The binder covered a patch of helices and loops on a flavin reductase-like domain-containing protein from Eubacteriales. Tryptophan, alanine, glycine and serine lay there among charged residues, many of them lysines and arginines.

Target sequence: MFSRIDPKELNQNVFSMIGEQWMLVTAGTVERCNTMTASWGGLGVLWGKPVATVYIRPQRYTLEFVERENCFTLSFFGEEYRKALALCGSKSGRDVDKVKECGFTVAGAACGAPYFEEAGLVLVCKKAYWQDMDPTHFLDGELDGKWYPERDYHRIFIGEIVEVLKKN

The starting design was a helical minibinder of 74 residues: RGYSPAELFAAIRKMASRFRNPELFEEVVELIKELIENGEISVDDIDLAEDIVIDVLASRDPEAEIAELKEEYR

Co-folded model of the target and the binder:
Amino acid sequence: MFSRIDPKELNQNVFSMIGEQWMLVTAGTVERCNTMTASWGGLGVLWGKPVATVYIRPQRYTLEFVERENCFTLSFFGEEYRKALALCGSKSGRDVDKVKECGFTVAGAACGAPYFEEAGLVLVCKKAYWQDMDPTHFLDGELDGKWYPERDYHRIFIGEIVEVLKKN
Amino acid sequence: RGYSPAELFAAIRKMASRFRNPELFEEVVELIKELIENGEISVDDIDLAEDIVIDVLASRDPEAEIAELKEEYR
């Protein structure tokens, strides 16, 4: 079961929880959602509010869901789900029913955003801002060349963290 | 139903490229090639090949995982 906590009670190393443990970015409705694994992102403060930053490439199926919905969720898992997260990062929800394949149980947050009951921590985010990464702004040209050879620059979404669900 | 080597490797490359680790991408592809060339897995068993790819992508130490997989299939 989940308890609601204040975002300020989060005390995990963001670089480990996102970059090493990964997260699932999930959007849609409980009845029809899509998810993807992300190892890039951010947690911080903007506009006096706790915010999360996510990056979504244009070809990701999840982009369509995040664009349509007012809210999305970020779900974090224990090591027993590591293969499930690798699957969610390596296959498209266009081709595979990831929720069924991974055995996830979908639940709805107060804003209607879907999340997974198997997660240990869920951040419920209300979209506040988006911007496409502008390739003319790379000050380090090696980043452009290494990460965007297909010119598939990320769309940046910033969401206010309106709810934090921590598993008991 | 049988898969051509081209179809198998297209599927494997798609999985690896989506994971966004350019260095690991080529190592995973080379691992699958080696296992097939040595007769240790079949080009027709795409599910096994994909599961091997997922194991490597999930690993906290991909280089060690690749070495373990080569030894396991020997």

Every structure and every effect on binding described here came from computation, not experiment. Each trial made replacements in the incumbent, the best design so far, and was compared with it.

Trial 1 made R20Q+D51A. The binder's loop residue R20 lay against the like-charged target R57, and D51 in helix 3 formed a salt bridge with target K83. Relative to the incumbent, the pair was likely neutral for binding, and it was not kept. Q20 hydrogen-bonded to target R57 and touched target W40, while A51 made no lasting contact. Relief of repulsion may have offset the lost bridge.

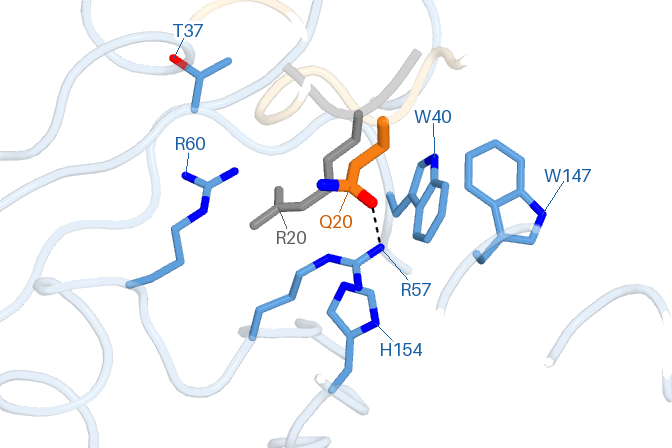
R20Q near target W40 and R57, with the old side chain gray, the new one orange and target residues blue. Only one of the repeated predictions is pictured each time, with dashes for its possible hydrogen bonds; the text follows the consensus of the predictions, so the two can differ.

Trial 2 made M15R+R20L. In binder helix 1, M15 rested on target S90 and K91, while R20 met target R57. The variant was predicted to lose affinity and was dropped. The binder shifted, L20 settled against target W22 and G89, and binder K14 lost its salt bridge to target D95. R15 only grazed the target, perhaps because a positive charge suited the neighborhood of K91 poorly.

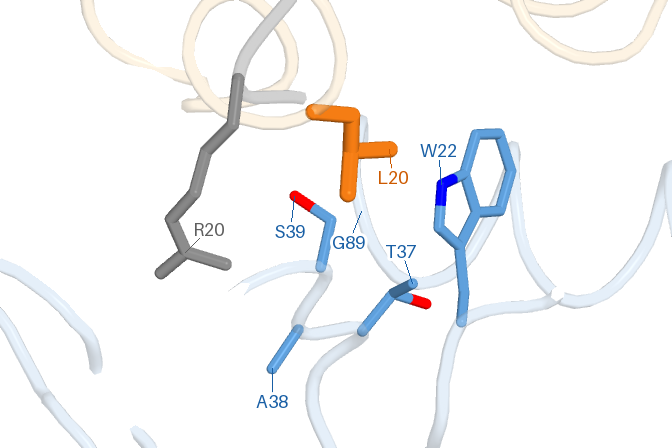
R20L near target W22 and G89, with the old binder overlaid on the new pose.

Trial 3 made R18Q+V43A. R18 in helix 1 lay along target S90, K91 and S92, near the positive target R60 and K98, with a backbone hydrogen bond to that R60. Loop residue V43 had no stable target contact. For binding, the pair was predicted to be beneficial, and it became the incumbent. Q18 kept the backbone bond and added a side-chain hydrogen bond to target R60. Binder S17 and F19 gained backbone hydrogen bonds to target Q59 and G89, respectively. A neutral amide probably suited this positive patch better than arginine, although V43A was not tested separately.

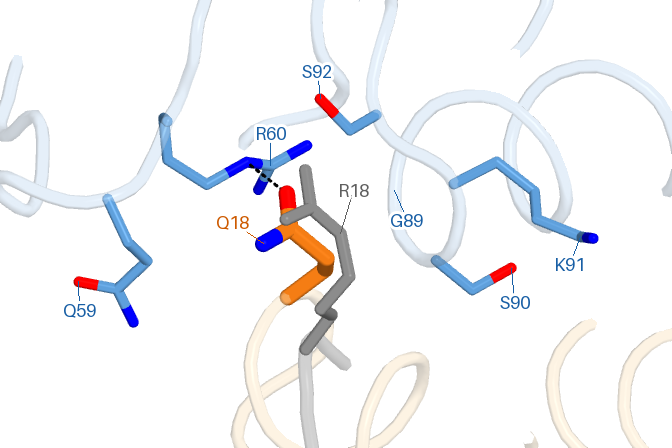
R18Q near target Q59, R60 and S90.

Trial 4 made F19W+E50H. The binder's loop residue F19 nestled against target W22, G89 and S90, and E50 in helix 3 paired with target K91. Upon these replacements, the complex was expected to form far less readily, so the incumbent stayed. W19 touched target W22 and G89 without the backbone bond, H50 merely brushed K91, and binder R20 lost a salt bridge that it made with target D152 in the incumbent. The broken charge pairs offered a plausible reason.

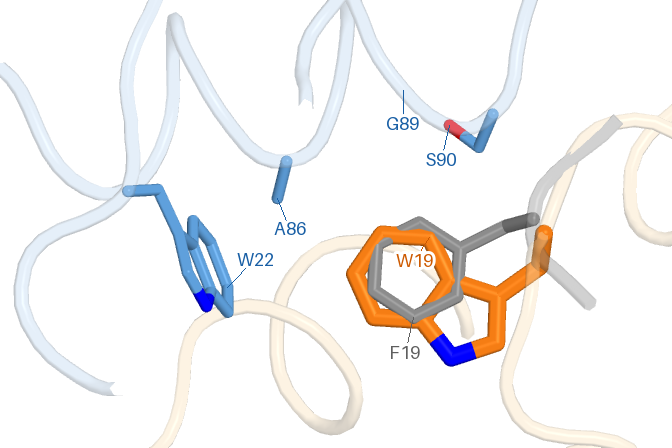
F19W near target W22, A86, G89 and S90.

Trial 5 made L57I+A58Q in helix 3. L57 skimmed target W22, A86 and S90, while A58 sat against target R82 and hydrogen-bonded to it through the backbone. The pair was likely very detrimental to binding and was discarded. No reliable bound structure emerged, so contacts could not explain the result. Glutamine may have been too large for the alanine's place.

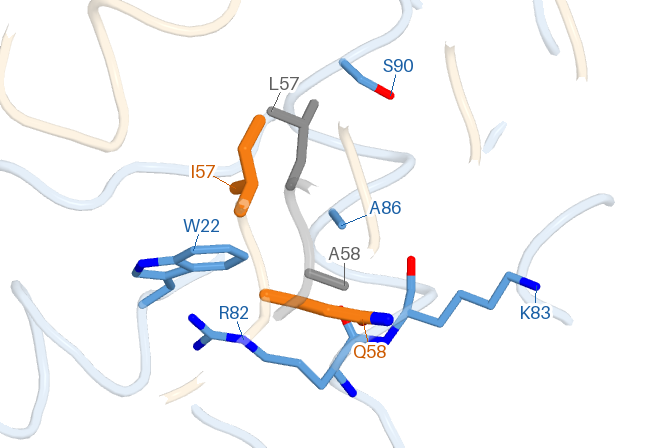
L57I+A58Q near target W22, R82 and A86.

Trial 6 made M15H+A58Q, changing the binder residues against target S90 and K91 and against target R82. The variant lost much of its predicted affinity and was set aside. Its placement on the target was uncertain. Suspicion fell on the recurring A58Q, although histidine could also have contributed.

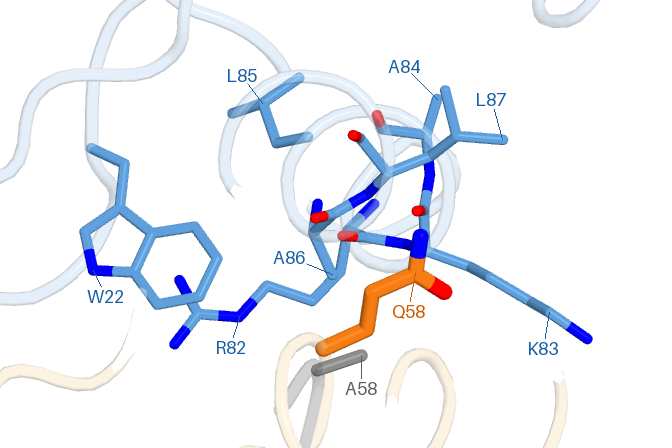
A58Q near target R82 and K83, with the variant overlaid on the earlier pose.

Trial 7 made F19H+A58D, replacing the binder's ring against target W22 and its methyl group against target R82. As far as modelled binding went, this was strongly detrimental, and the incumbent stood. The bound arrangement was too doubtful to interpret. Histidine offered a more polar ring and aspartate added bulk and charge, either of which might have spoiled close packing.

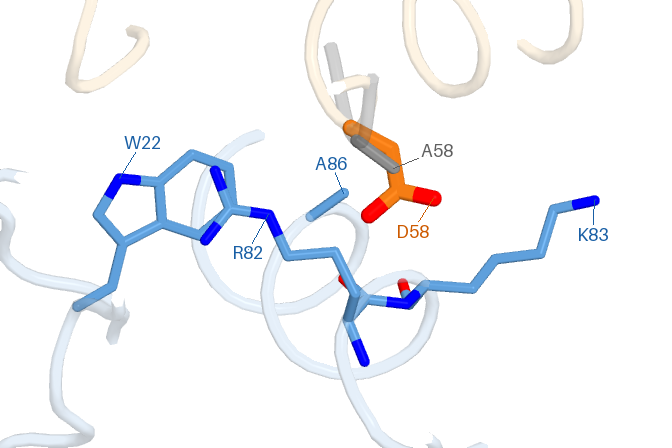
A58D near target W22, R82, K83 and A86.

Trial 8 made R20Y+R60E. Binder R20 touched target R57 and paired with target D152. The binder's own R60, in a loop, bridged to target E79 while lying against target R82. With these replacements, the modelled complex formed far less readily, and neither was kept. In a shifted pose, Y20 made a backbone hydrogen bond to target S39, E60 faced the like-charged target E79, and helix 1 lost bonds to target D95, Q59 and R60. Removing both arginines' attractions to acidic partners probably unseated the binder.

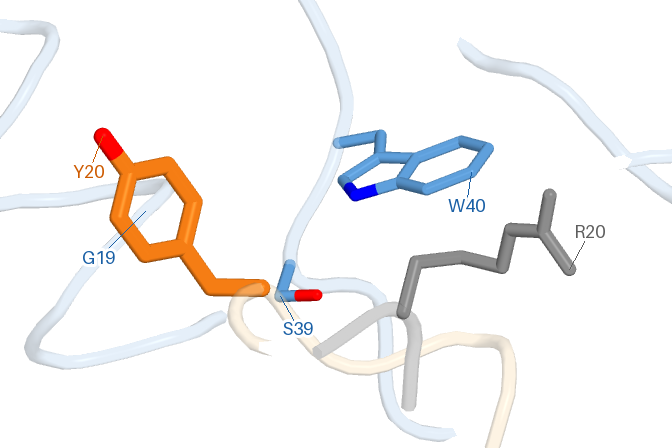
R20Y near target S39 and W40, with the old binder overlaid on the new pose.

Trial 9 made L57N+R60W. Binder L57 lightly touched target W22, A86 and S90, and binder R60 paired with target E79. The change was likely highly detrimental to binding and was rejected. No trustworthy pose was available, but tryptophan could not have kept the salt bridge, and a polar residue at 57 might have weakened the binder's own packing.

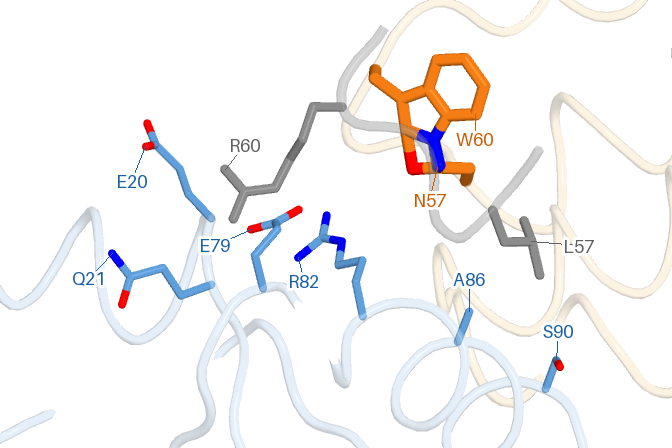
L57N+R60W near target E79, R82 and A86, with the variant overlaid on the earlier pose.

Trial 10 made R20Q+A64K. Binder R20 met target R57 and D152, whereas A64 in helix 4 had no lasting target partner. The variant was computed to lose affinity and was dropped. Q20 leaned on target W40, K64 found no partner, and binder D51 lost its bridge to target K83. Unlike in trial 1, R20 had a bridge to D152 to give up, which may explain the different outcome.

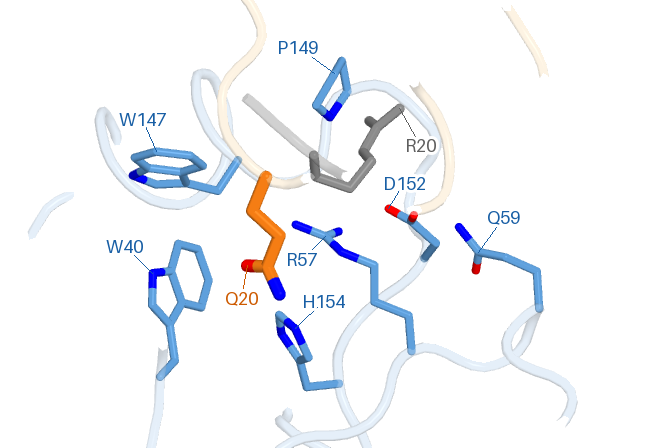
R20Q near target W40, R57 and D152.

Trial 11 made Q18H+D55L. Binder Q18 hydrogen-bonded to target R60, and D55 in helix 3 paired with target K83. For predicted binding, the pair was detrimental, leaving the incumbent in place. H18 kept a hydrogen bond to target R60 but not the backbone one. L55 made no stable contact, and binder D51 also let go of K83. Leaving that lysine without acidic partners probably contributed.

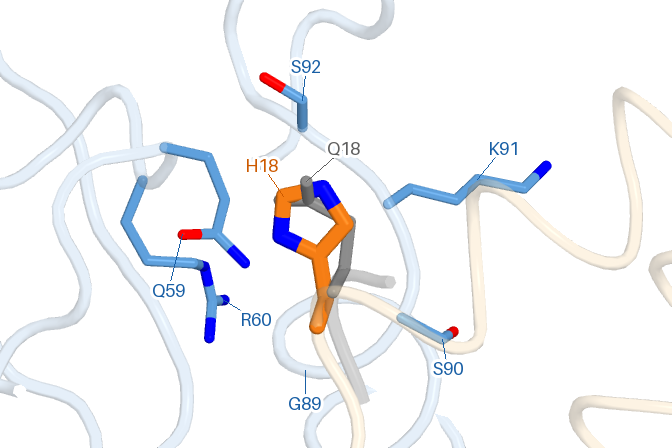
Q18H near target R60 and S90.

Trial 12 made S59Q+R60W in the loop after helix 3, where binder S59 grazed target R82 and binder R60 bridged to target E79. Upon this change, the complex was predicted to form much less readily, and the variant was discarded. It could not be placed reliably. As in trial 9, losing the arginine was a possible cause, though not an isolated one.

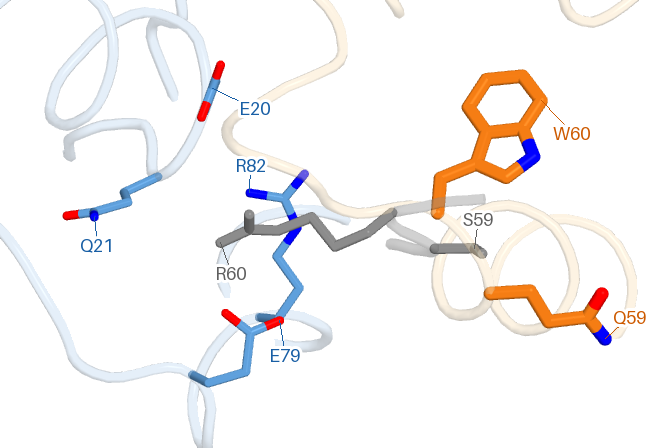
S59Q+R60W near target E79 and R82, with the variant overlaid on the earlier pose.

Trial 13 made F19W+V28A. Binder F19 lay on target W22, G89 and S90, while V28 in helix 2 had no persistent target contact. The pair was likely beneficial for binding and became the incumbent. W19 covered the same residues plus target A86, though without the backbone bond to G89, and binder I54 also reached A86. The larger ring probably filled this patch better, but V28A may have helped indirectly. The contrast with trial 4 pointed to E50H as the likelier liability there.

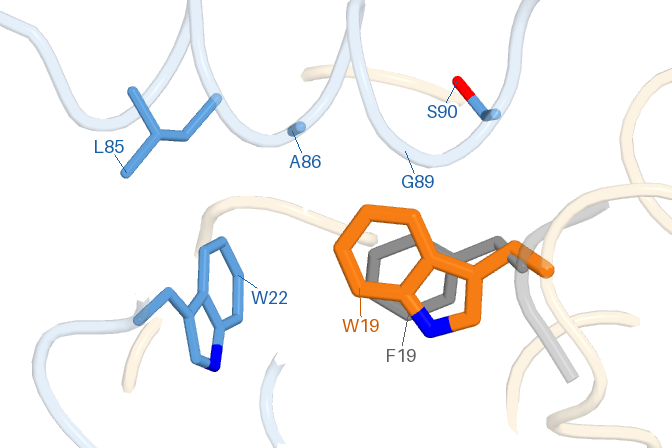
F19W near target W22, L85, A86, G89 and S90.

Trial 14 made R20Q+I66V. Binder R20 touched target R57 and E150 and bridged to target D152, while I66 in helix 4 made no regular target contact. The variant was expected to lose affinity and was not retained. Q20 hydrogen-bonded to target S39 and rested on target W40, and V66 remained unengaged. The new contacts apparently did not repay the lost salt bridge.

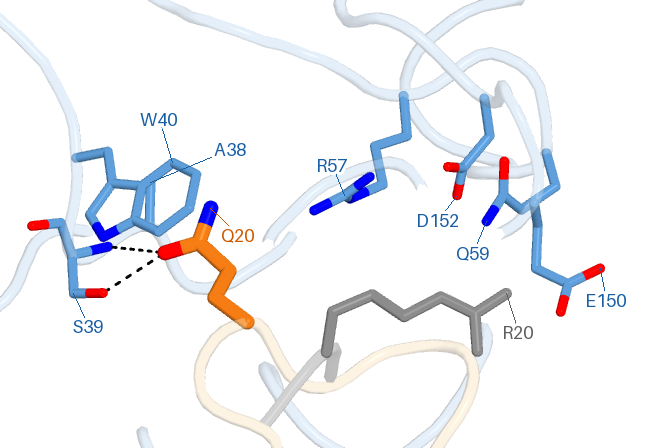
R20Q near target S39, W40 and D152.

Trial 15 made L24T+E27L in helix 2, where neither residue consistently touched the target. As far as computed binding went, the pair was neutral, and the incumbent stayed. The new side chains also remained off the interface, which probably explained the indifference. Binder W19 gained a backbone hydrogen bond with target G89, without evident benefit.

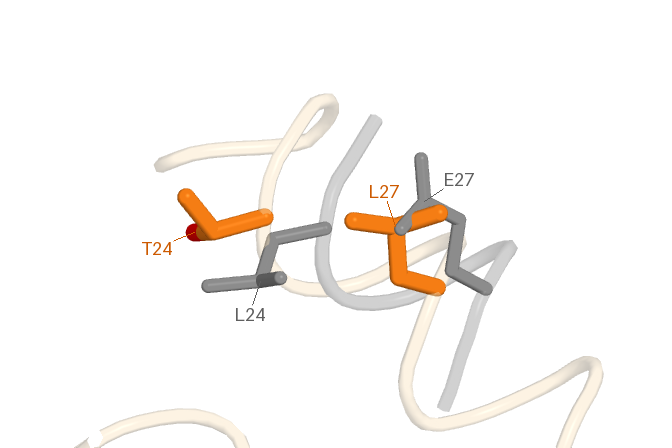
L24T+E27L, with no target residue near enough to be drawn.

The best design was that of trial 13, carrying R18Q+F19W+V28A+V43A. It was predicted to bind far better than the start, with a confidently modelled interface.

Final sequence: RGYSPAELFAAIRKMASQWRNPELFEEAVELIKELIENGEISADDIDLAEDIVIDVLASRDPEAEIAELKEEYR

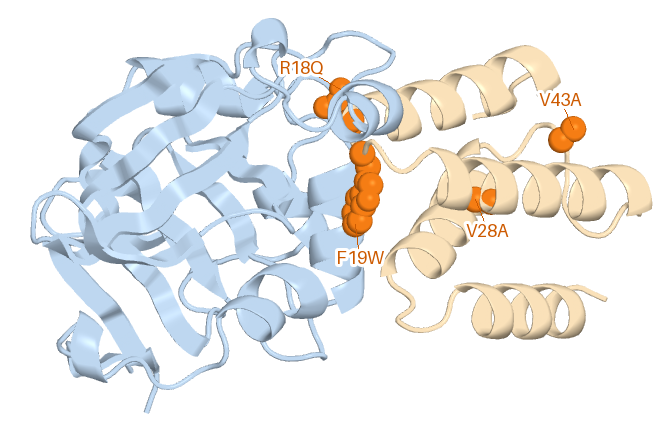
The final complex, with the target pale blue, the binder pale orange and the side chains that differ from the start as orange spheres.

The predictions favored a neutral hydrogen-bonding glutamine at binder position 18, beside target R60, and a large aromatic ring at 19, over target W22, A86, G89 and S90. Nonpolar binder residues supplied further packing: M15 on target S90 and K91, I54 on target K83, A86 and L87, and the small A58 on target R82. Around these, the favored design matched charges, with binder K14, R20 and R60 facing target D95, D152 and E79, binder E50 facing target K91, and binder D51 and D55 facing target K83.

Because replacements came in pairs, the warnings remained inferences. The predictions disfavored arginine at binder positions 15 and 18, larger polar side chains at 58, and giving up the salt bridges at 20, 50, 55 or 60.